Nanobody design against pyridoxamine 5'-phosphate oxidase

The target was pyridoxamine 5'-phosphate oxidase from Enemella dayhoffiae.

Target sequence: MNDPVQELDESECWRLLGSQQVGRLATGAQPRPEIFPVNFVLDEGSIVFRTAPGNKLITLVINNQVAFEVDEYAAEASGWSVVCHGRAAIVEDAERIDRIAGLGLQPWVSTIKTHYVAIEVDEITGRRFNFGEQPEIEG

Starting nanobody, numbered sequentially along the chain: QVQLQESGGGLVQAGGSLRLSCAASGSIVSYYAMTWYRQAPGKQREWVATMTPNGVIVYASSVEGRFTLSRDNAKNTVYLQMNSLKPEDTAVYYCNLNTGRSYYWGQGTQVTVSS

Here is the predicted structure of the unmutated complex.
Amino acid sequence: MNDPVQELDESECWRLLGSQQVGRLATGAQPRPEIFPVNFVLDEGSIVFRTAPGNKLITLVINNQVAFEVDEYAAEASGWSVVCHGRAAIVEDAERIDRIAGLGLQPWVSTIKTHYVAIEVDEITGRRFNFGEQPEIEG
Amino acid sequence: QVQLQESGGGLVQAGGSLRLSCAASGSIVSYYAMTWYRQAPGKQREWVATMTPNGVIVYASSVEGRFTLSRDNAKNTVYLQMNSLKPEDTAVYYCNLNTGRSYYWGQGTQVTVSS
Repeated sequence: MNDPVQELDESECWRLLGSQQVGRLATGAQPRPEIFPVNFVLDEGSIVFRTAPGNKLITLVINNQVAFEVDEYAAEASGWSVVCHGRAAIVEDAERIDRIAGLGLQPWVSTIKTHYVAIEVDEITGRRFNFGEQPEIEG
Repeated sequence: QVQLQESGGGLVQAGGSLRLSCAASGSIVSYYAMTWYRQAPGKQREWVATMTPNGVIVYASSVEGRFTLSRDNAKNTVYLQMNSLKPEDTAVYYCNLNTGRSYYWGQGTQVTVSS
């Protein structure tokens, strides 16, 4: 009843995930975990973002087990967090690349080559919480 | 299940305007990304415009400045206002809803722009 933390069902988790434009990508240890903010879109159970060539992209190829998190806090002492665990891979299929571009993840127009990375979500969980007063204790 | 119904297509002369509507079953247009696509005969489906749940709107470069996407949450409907239409805008226009796990499509509405 006065539980400060409530688990969200899967459908609500997906809805909340899709309501956000930026999430936190957490990589596996190689040699240590890293966390990156990324702009993303959703595509058929995948989280898709763009990244430039570099060490982040290489790390994901070597250790594709990742976590992804989005959250939102209200000033009135409530909030929610959704965490995904999944497998990251470079998107190489041209038809999928065209579809992803149409999801609002804007095409990069600079001369810098970029790649799309998709996280195939294996598990999604979420919690809603309140920062208010502690539950009343009864005898 | 989500059902989407497009309307508002038709025949119009170049330079003219049309407003497409996509009515969704249930009160869901503010919860999911809503997208318009179009497909001309013999061509691949082309992205036109997307509205995110948070109200961010992105347009394909071929339509930016001419098309305007909007929504009416009370009517659970998104609109595509198409101005300054060109013959190359001739296509079947499809409304799409993305739940993150699944895509839902309408049946499409034909837009024909004559010169």

All structures and changes in binding described here were computed, and none was checked by experiment.

1. With T52W in CDR2, predicted binding was much stronger than for the starting design. The nanobody's Thr52 had rested against Gln21 in a target loop, and tryptophan kept that contact, while nearby Asn54 gained a hydrogen bond to the same glutamine. The broad indole ring probably covered this surface more fully than threonine could. This variant became the incumbent.

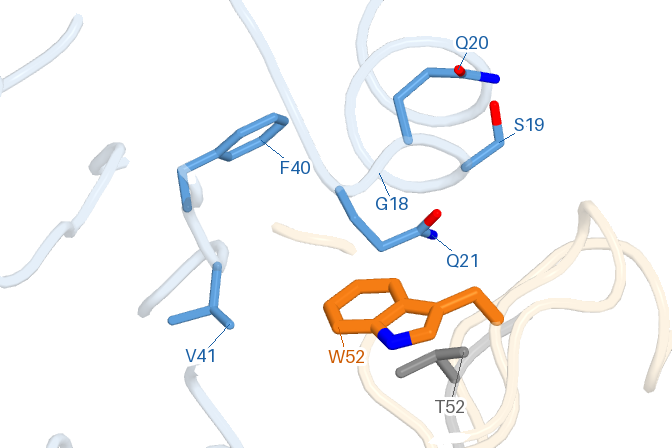
T52W near target Gln21, Phe40 and Val41, with the old side chain in gray, the new one in orange and target residues in blue. These views use one predicted model apiece and draw its polar contacts as dashes; only those that persist from model to model count as bonds in the text.

2. The variant combining W52N, T99L and G100Y was predicted to bind far worse and was discarded. No reliable bound arrangement emerged. In the incumbent, Trp52 lay against target Gln21, while in CDR3 Thr99 grazed target Trp14 and Gly100 formed backbone hydrogen bonds with target Glu44 and Gly45. Losing the indole or crowding that backbone pairing could each have been responsible.

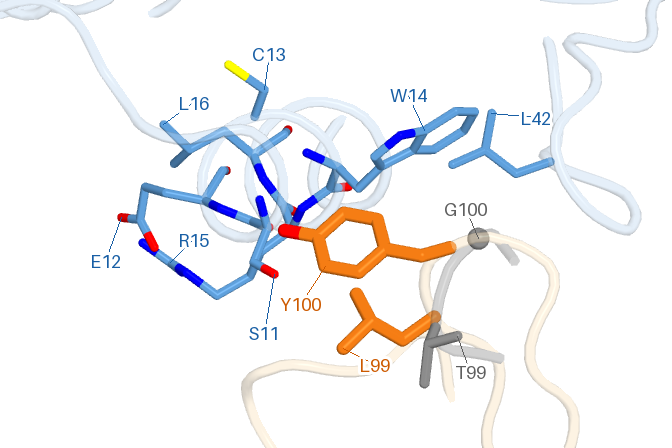
G100Y and T99L overlaid on the earlier design's pose, near target Trp14, Arg15 and Leu42.

3. Y31R, N54L and R101K together decreased predicted affinity, and the incumbent stayed. In CDR1, Arg31 kept tyrosine's contact with target Arg15 and added a salt bridge to target Glu12, but brought two positive charges close together. Leu54 could not make asparagine's hydrogen bonds to target Gln21 and the Ser19 backbone. Lys101 in CDR3 preserved arginine's salt bridge to target Glu10 and its contact with Trp14, and framework Trp47 gained contact with target Gln106. Repulsion and lost hydrogen bonds were both plausible costs.

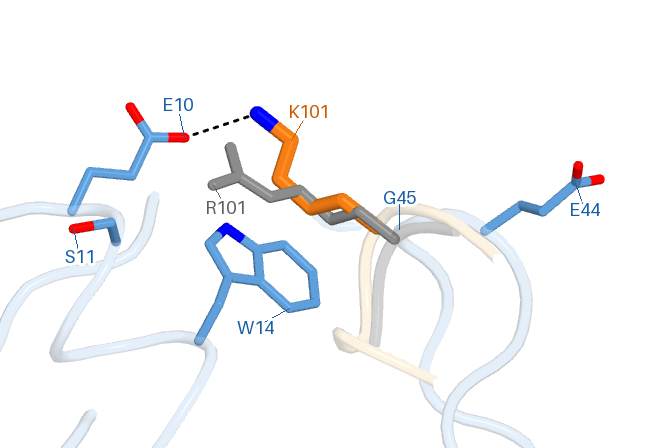
R101K beside target Glu10, Ser11 and Trp14.

4. Predicted binding was weaker with T50Y in CDR2, which was not kept. Thr50 had only brushed Leu103 in a target helix, whereas tyrosine sat against it. The added contact did not explain the decline, although the larger ring may have been awkward to accommodate.

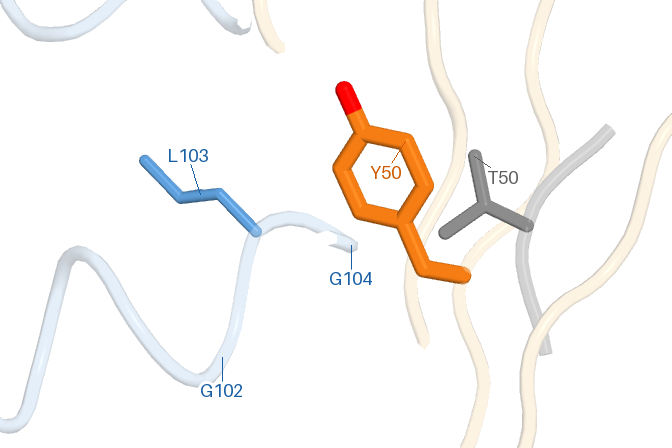
T50Y beside target Gly102, Leu103 and Gly104.

5. Y32K, P53E and N54Q caused a large decrease in predicted affinity, leaving the incumbent in place. The complex could not be modelled with confidence. The mutations removed a CDR1 ring lying against target Arg15, a CDR2 proline resting on target Ser19, and the asparagine that hydrogen-bonded to target Ser19 and Gln21. Their individual effects could not be separated.

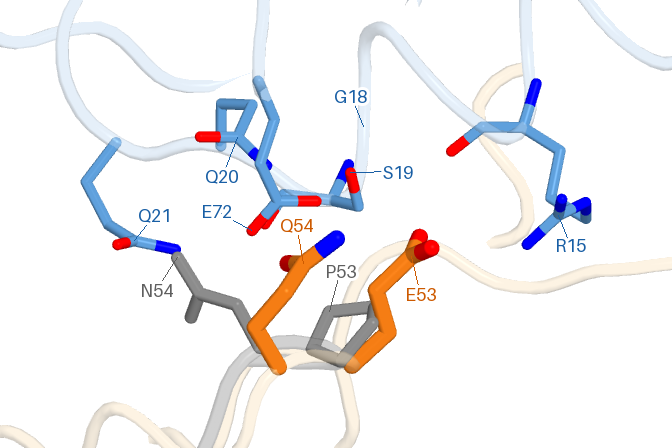
N54Q and P53E overlaid on the earlier design's pose, near target Ser19, Gln21 and Glu72.

6. A variant carrying A33V, N54K and T99D was predicted to bind better and became the incumbent. Lys54 exchanged asparagine's hydrogen bonds for a salt bridge to Glu72 on a target strand. Val33 in CDR1 lightly touched target Gly18, where alanine had made no lasting contact, and Asp99 grazed target Trp14 as threonine had. The new charge pair was the most evident chemical gain, but it was not tested alone.

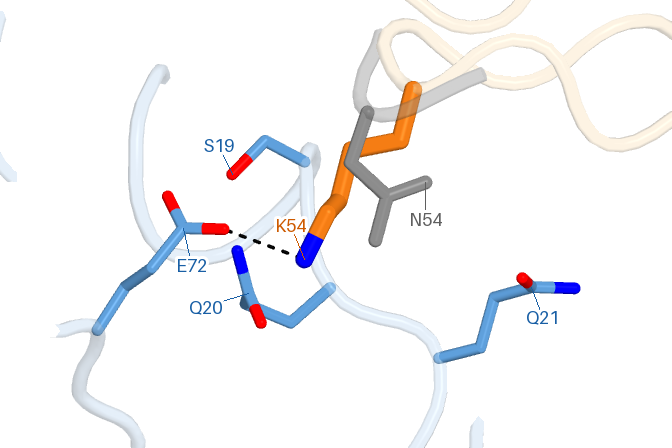
N54K with target Ser19, Gln20, Gln21 and Glu72.

7. P53L alone made predicted binding much weaker and was rejected. The nanobody's Pro53 had sat against Ser19 in a target helix, and with leucine no dependable pose was found. Proline is compact and restricts the backbone, so it may have both fitted against the helix and held CDR2 in shape.

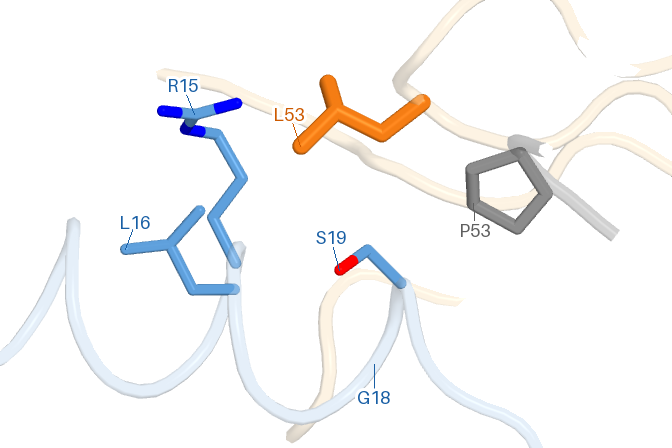
P53L near target Arg15, Gly18 and Ser19.

8. Predicted affinity decreased with Y103W in CDR3, so tyrosine was retained. Tyr103 had hydrogen-bonded to target Asp43 and lain against target Glu44, Arg99 and Leu103. Tryptophan kept the Arg99 and Leu103 contacts but lost those with the acidic residues. This suggested that the site suited a ring with a hydroxyl placed to reach the aspartate.

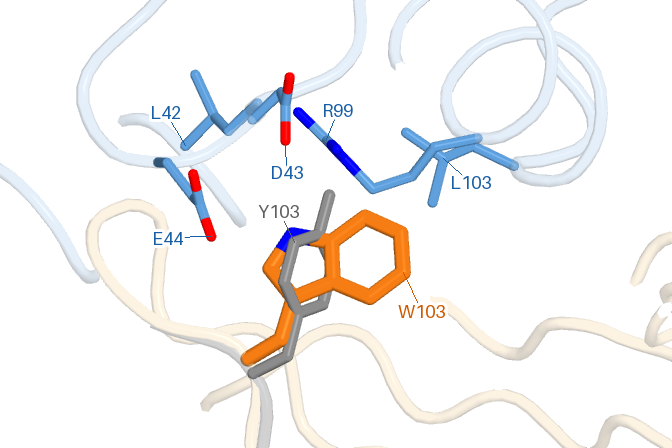
Y103W among target Asp43, Glu44, Arg99 and Leu103.

9. The G100H variant was predicted to bind much worse and was set aside. Like glycine, histidine paired its backbone with target Gly45, and it added a backbone bond to Glu44 and contacts with target Trp14 and Leu42. However, the neighboring Arg101 lost both its salt bridge to target Glu10 and its contact with Trp14. A bulky side chain at position 100 apparently competed with the arginine for room.

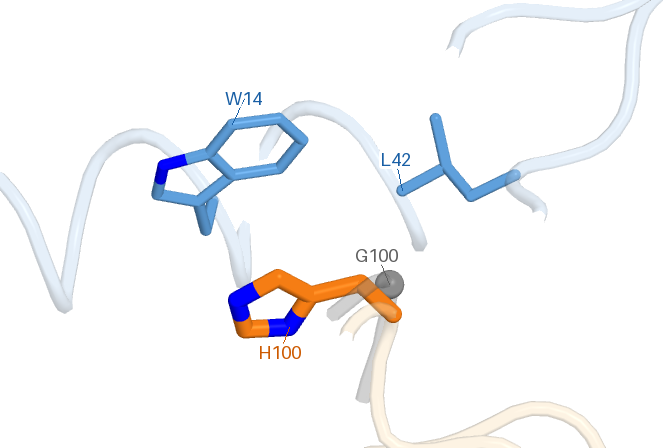
G100H next to target Trp14 and Leu42.

10. P53G sharply decreased predicted affinity, and the incumbent was unchanged. With the proline that met target Ser19 gone, the nanobody had no convincing placement. Since a smaller residue fared as poorly as leucine, excess bulk could not be the whole explanation, and proline's particular shape and rigidity seemed to matter.

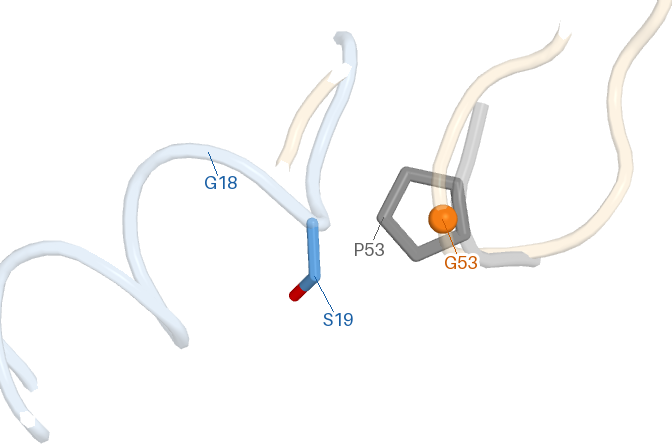
P53G overlaid on the earlier design's pose, beside target Gly18 and Ser19.

11. With V56T, N98Q and Y103G, predicted binding was far weaker, and none was carried forward. The bound pose was uncertain. In the incumbent, Val56 in CDR2 contacted target Gln21, Asn98 in CDR3 hydrogen-bonded to the backbone of target Leu42, and Tyr103 spanned target Asp43, Glu44, Arg99 and Leu103. Removing the tyrosine side chain was probably costly, though the longer amide at 98 or the more polar residue at 56 could have contributed.

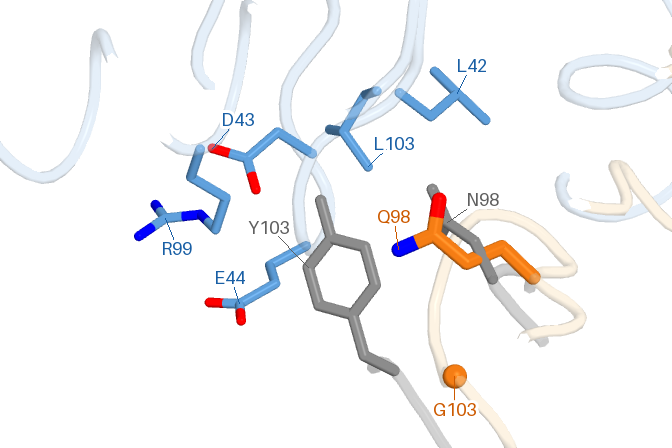
Y103G and N98Q near target Leu42, Asp43, Glu44, Arg99 and Leu103.

12. The single mutation Y32Q led to a large drop in predicted affinity and was dropped. The nanobody's Tyr32 had lain against Arg15 on a target helix, while glutamine made no persistent contact with the target. An aromatic face can interact favorably with arginine's flat, charged group, which may explain why a flexible amide was a poor substitute.

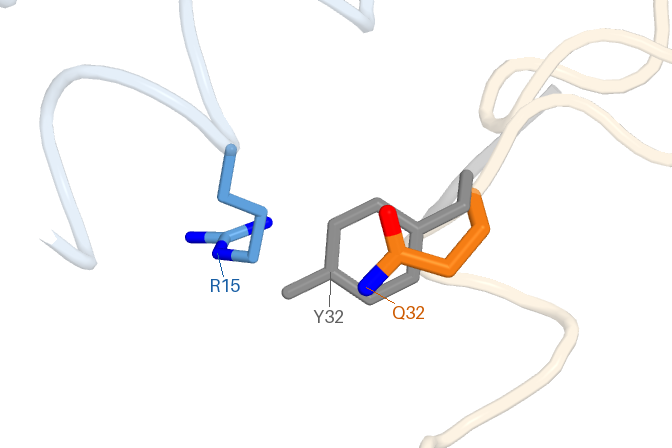
Y32Q beside target Arg15.

13. Y31A, P53V and Y103D gave a variant predicted to bind far worse, so the incumbent remained. No trustworthy complex was obtained. The mutations took away a ring against target Arg15, the proline against target Ser19 and the tyrosine bonded to target Asp43. Aspartate at 103 would also have placed negative charge near target Asp43 and Glu44. Any of these could have contributed.

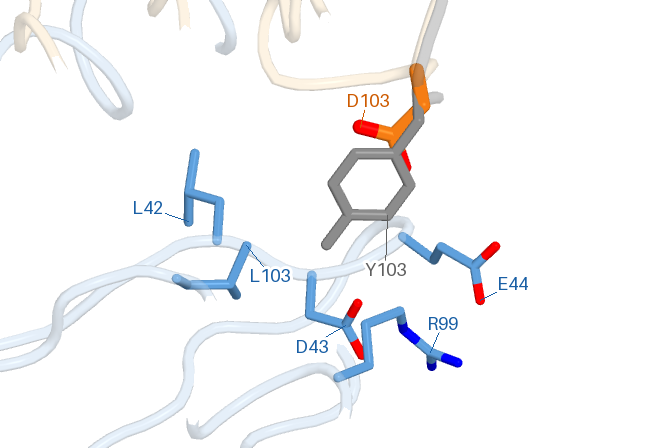
Y103D overlaid on the earlier design's pose, near target Asp43, Glu44, Arg99 and Leu103.

14. Predicted affinity increased with V58Y in CDR2, and this variant became the incumbent. Valine had contacted target Gln106, whereas tyrosine hydrogen-bonded to target Gln21 and rested on Gly104. The nanobody's Trp47 gained a hydrogen bond to the backbone of target Gly102 and Trp52 reached target Val41, although Val56 lost its contact with Gln21. Tyrosine's length and polar tip appeared to let it bridge two target loops.

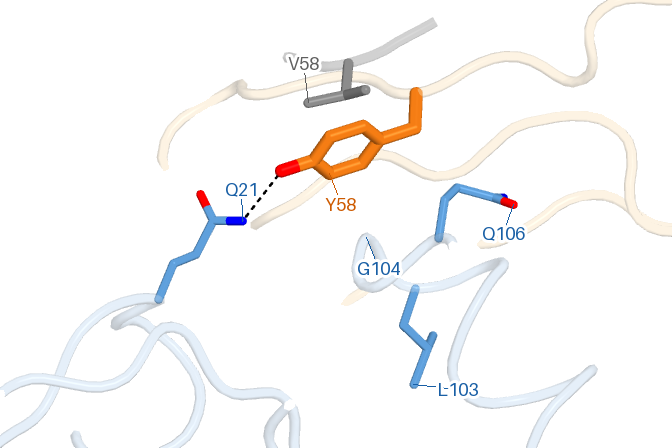
V58Y with target Gln21, Leu103, Gly104 and Gln106.

15. S102R in CDR3 left predicted binding essentially unchanged and was not adopted. Neither serine nor arginine made sustained contact with the target, so the added charge presumably had no partner. The hydrogen bond from the nanobody's Trp47 to the backbone of target Gly102 disappeared without evident cost.

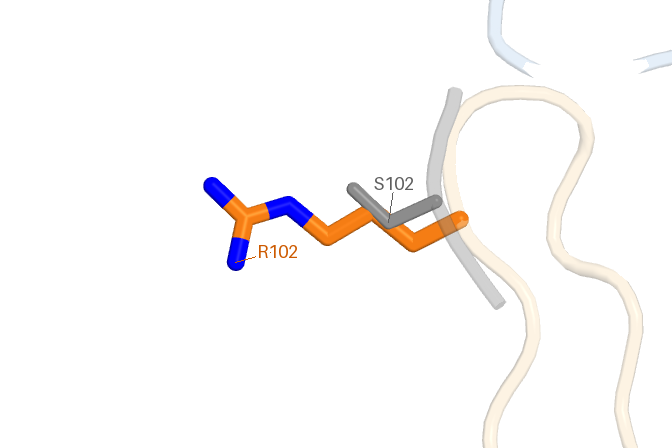
S102R, with no target residue close enough to be drawn.

16. Predicted binding was much weaker for the combination of Y31W, P53Q and R101Y, which was discarded. The prediction did not settle on a credible pose. Previously, Tyr31 had met target Arg15, Pro53 had met target Ser19, and Arg101 had lain along target Trp14. Because replacing the proline alone had already had this effect, the variant said little about the aromatic substitutions.

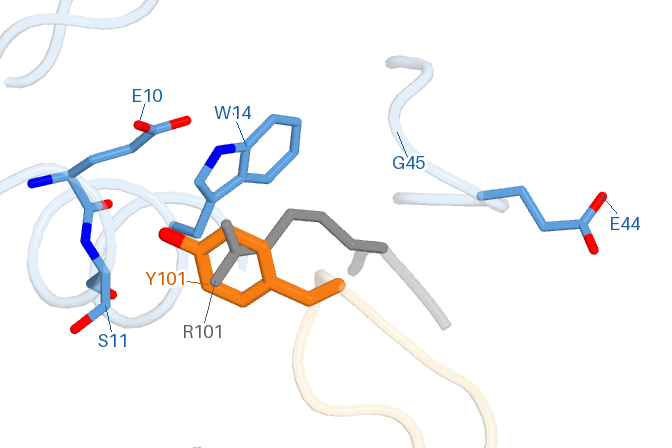
R101Y overlaid on the earlier design's pose, near target Glu10, Ser11 and Trp14.

17. K54Q, Y58A and R101A greatly decreased predicted affinity, and the incumbent stood. Gln54 only skimmed target Ser19 and Glu72, losing the salt bridge. Ala58 no longer reached target Gln21 or Gly104, and Ala101 gave up target Trp14 for faint contact with Glu44 and Gly45. The Trp47 hydrogen bond to target Gly102 and the Trp52 contact with target Val41 also vanished. New contacts from the nanobody's Tyr37 to Gly102 and Val56 to Gln21 evidently did not compensate.

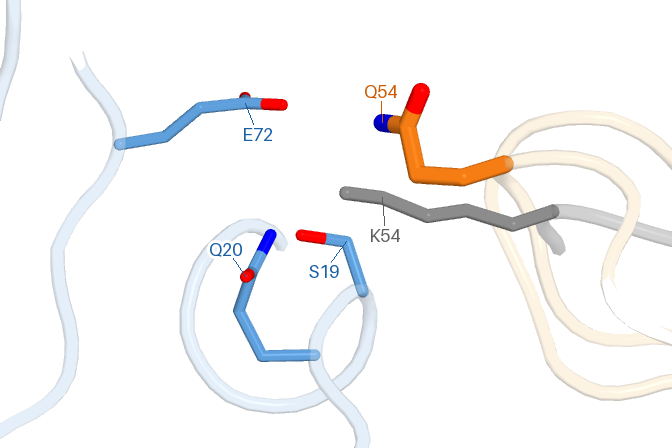
K54Q near target Ser19, Gln20 and Glu72.

The best design was variant 14, carrying A33V, T52W, N54K, V58Y and T99D. It had a confidently modelled interface and was predicted to bind far better than the starting nanobody.

Final sequence: QVQLQESGGGLVQAGGSLRLSCAASGSIVSYYVMTWYRQAPGKQREWVATMWPKGVIYYASSVEGRFTLSRDNAKNTVYLQMNSLKPEDTAVYYCNLNDGRSYYWGQGTQVTVSS

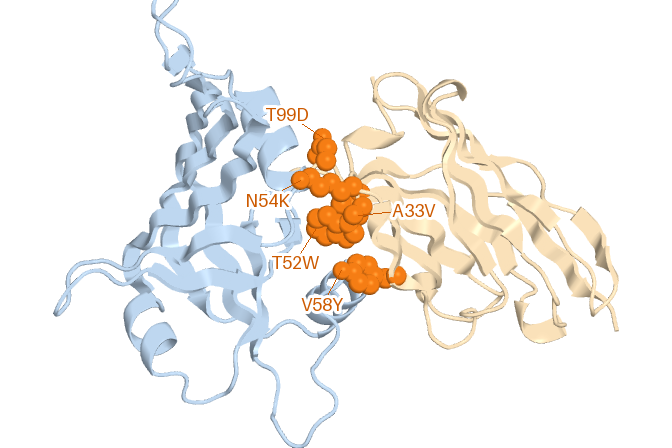
The final complex, with the target in pale blue, the nanobody in pale orange and side chains that differ from the start as orange spheres.

The predictions favored large aromatic side chains in CDR2 around target Gln21: tryptophan at 52, which also reached target Val41 and the Leu103 backbone, and tyrosine at 58. Each improved predicted binding on its own. Lysine at 54, opposite target Glu72, was favored with less certainty because it arrived with other mutations. Along the target helix bearing Trp14, Arg15 and Ser19, the preferred residues were an aromatic at 32 and proline at 53, with Tyr31 and Arg101 supplying further contact.

In CDR3, the predictions favored glycine at 100 for backbone pairing with target Gly45 and tyrosine at 103 for its hydrogen bond to target Asp43. Asn98 bonded to the target Leu42 backbone, and Trp47 and Thr50 to the target Gly102 backbone, though their individual importance was not established.

The changes to avoid, according to the predictions, were replacing Pro53, removing the ring at 32, and adding bulk at 50, 100 or 103. Positive charge next to target Arg15 was also suspect. Extra contact did not by itself improve predicted binding, particularly when it came at the expense of a neighbor's interactions.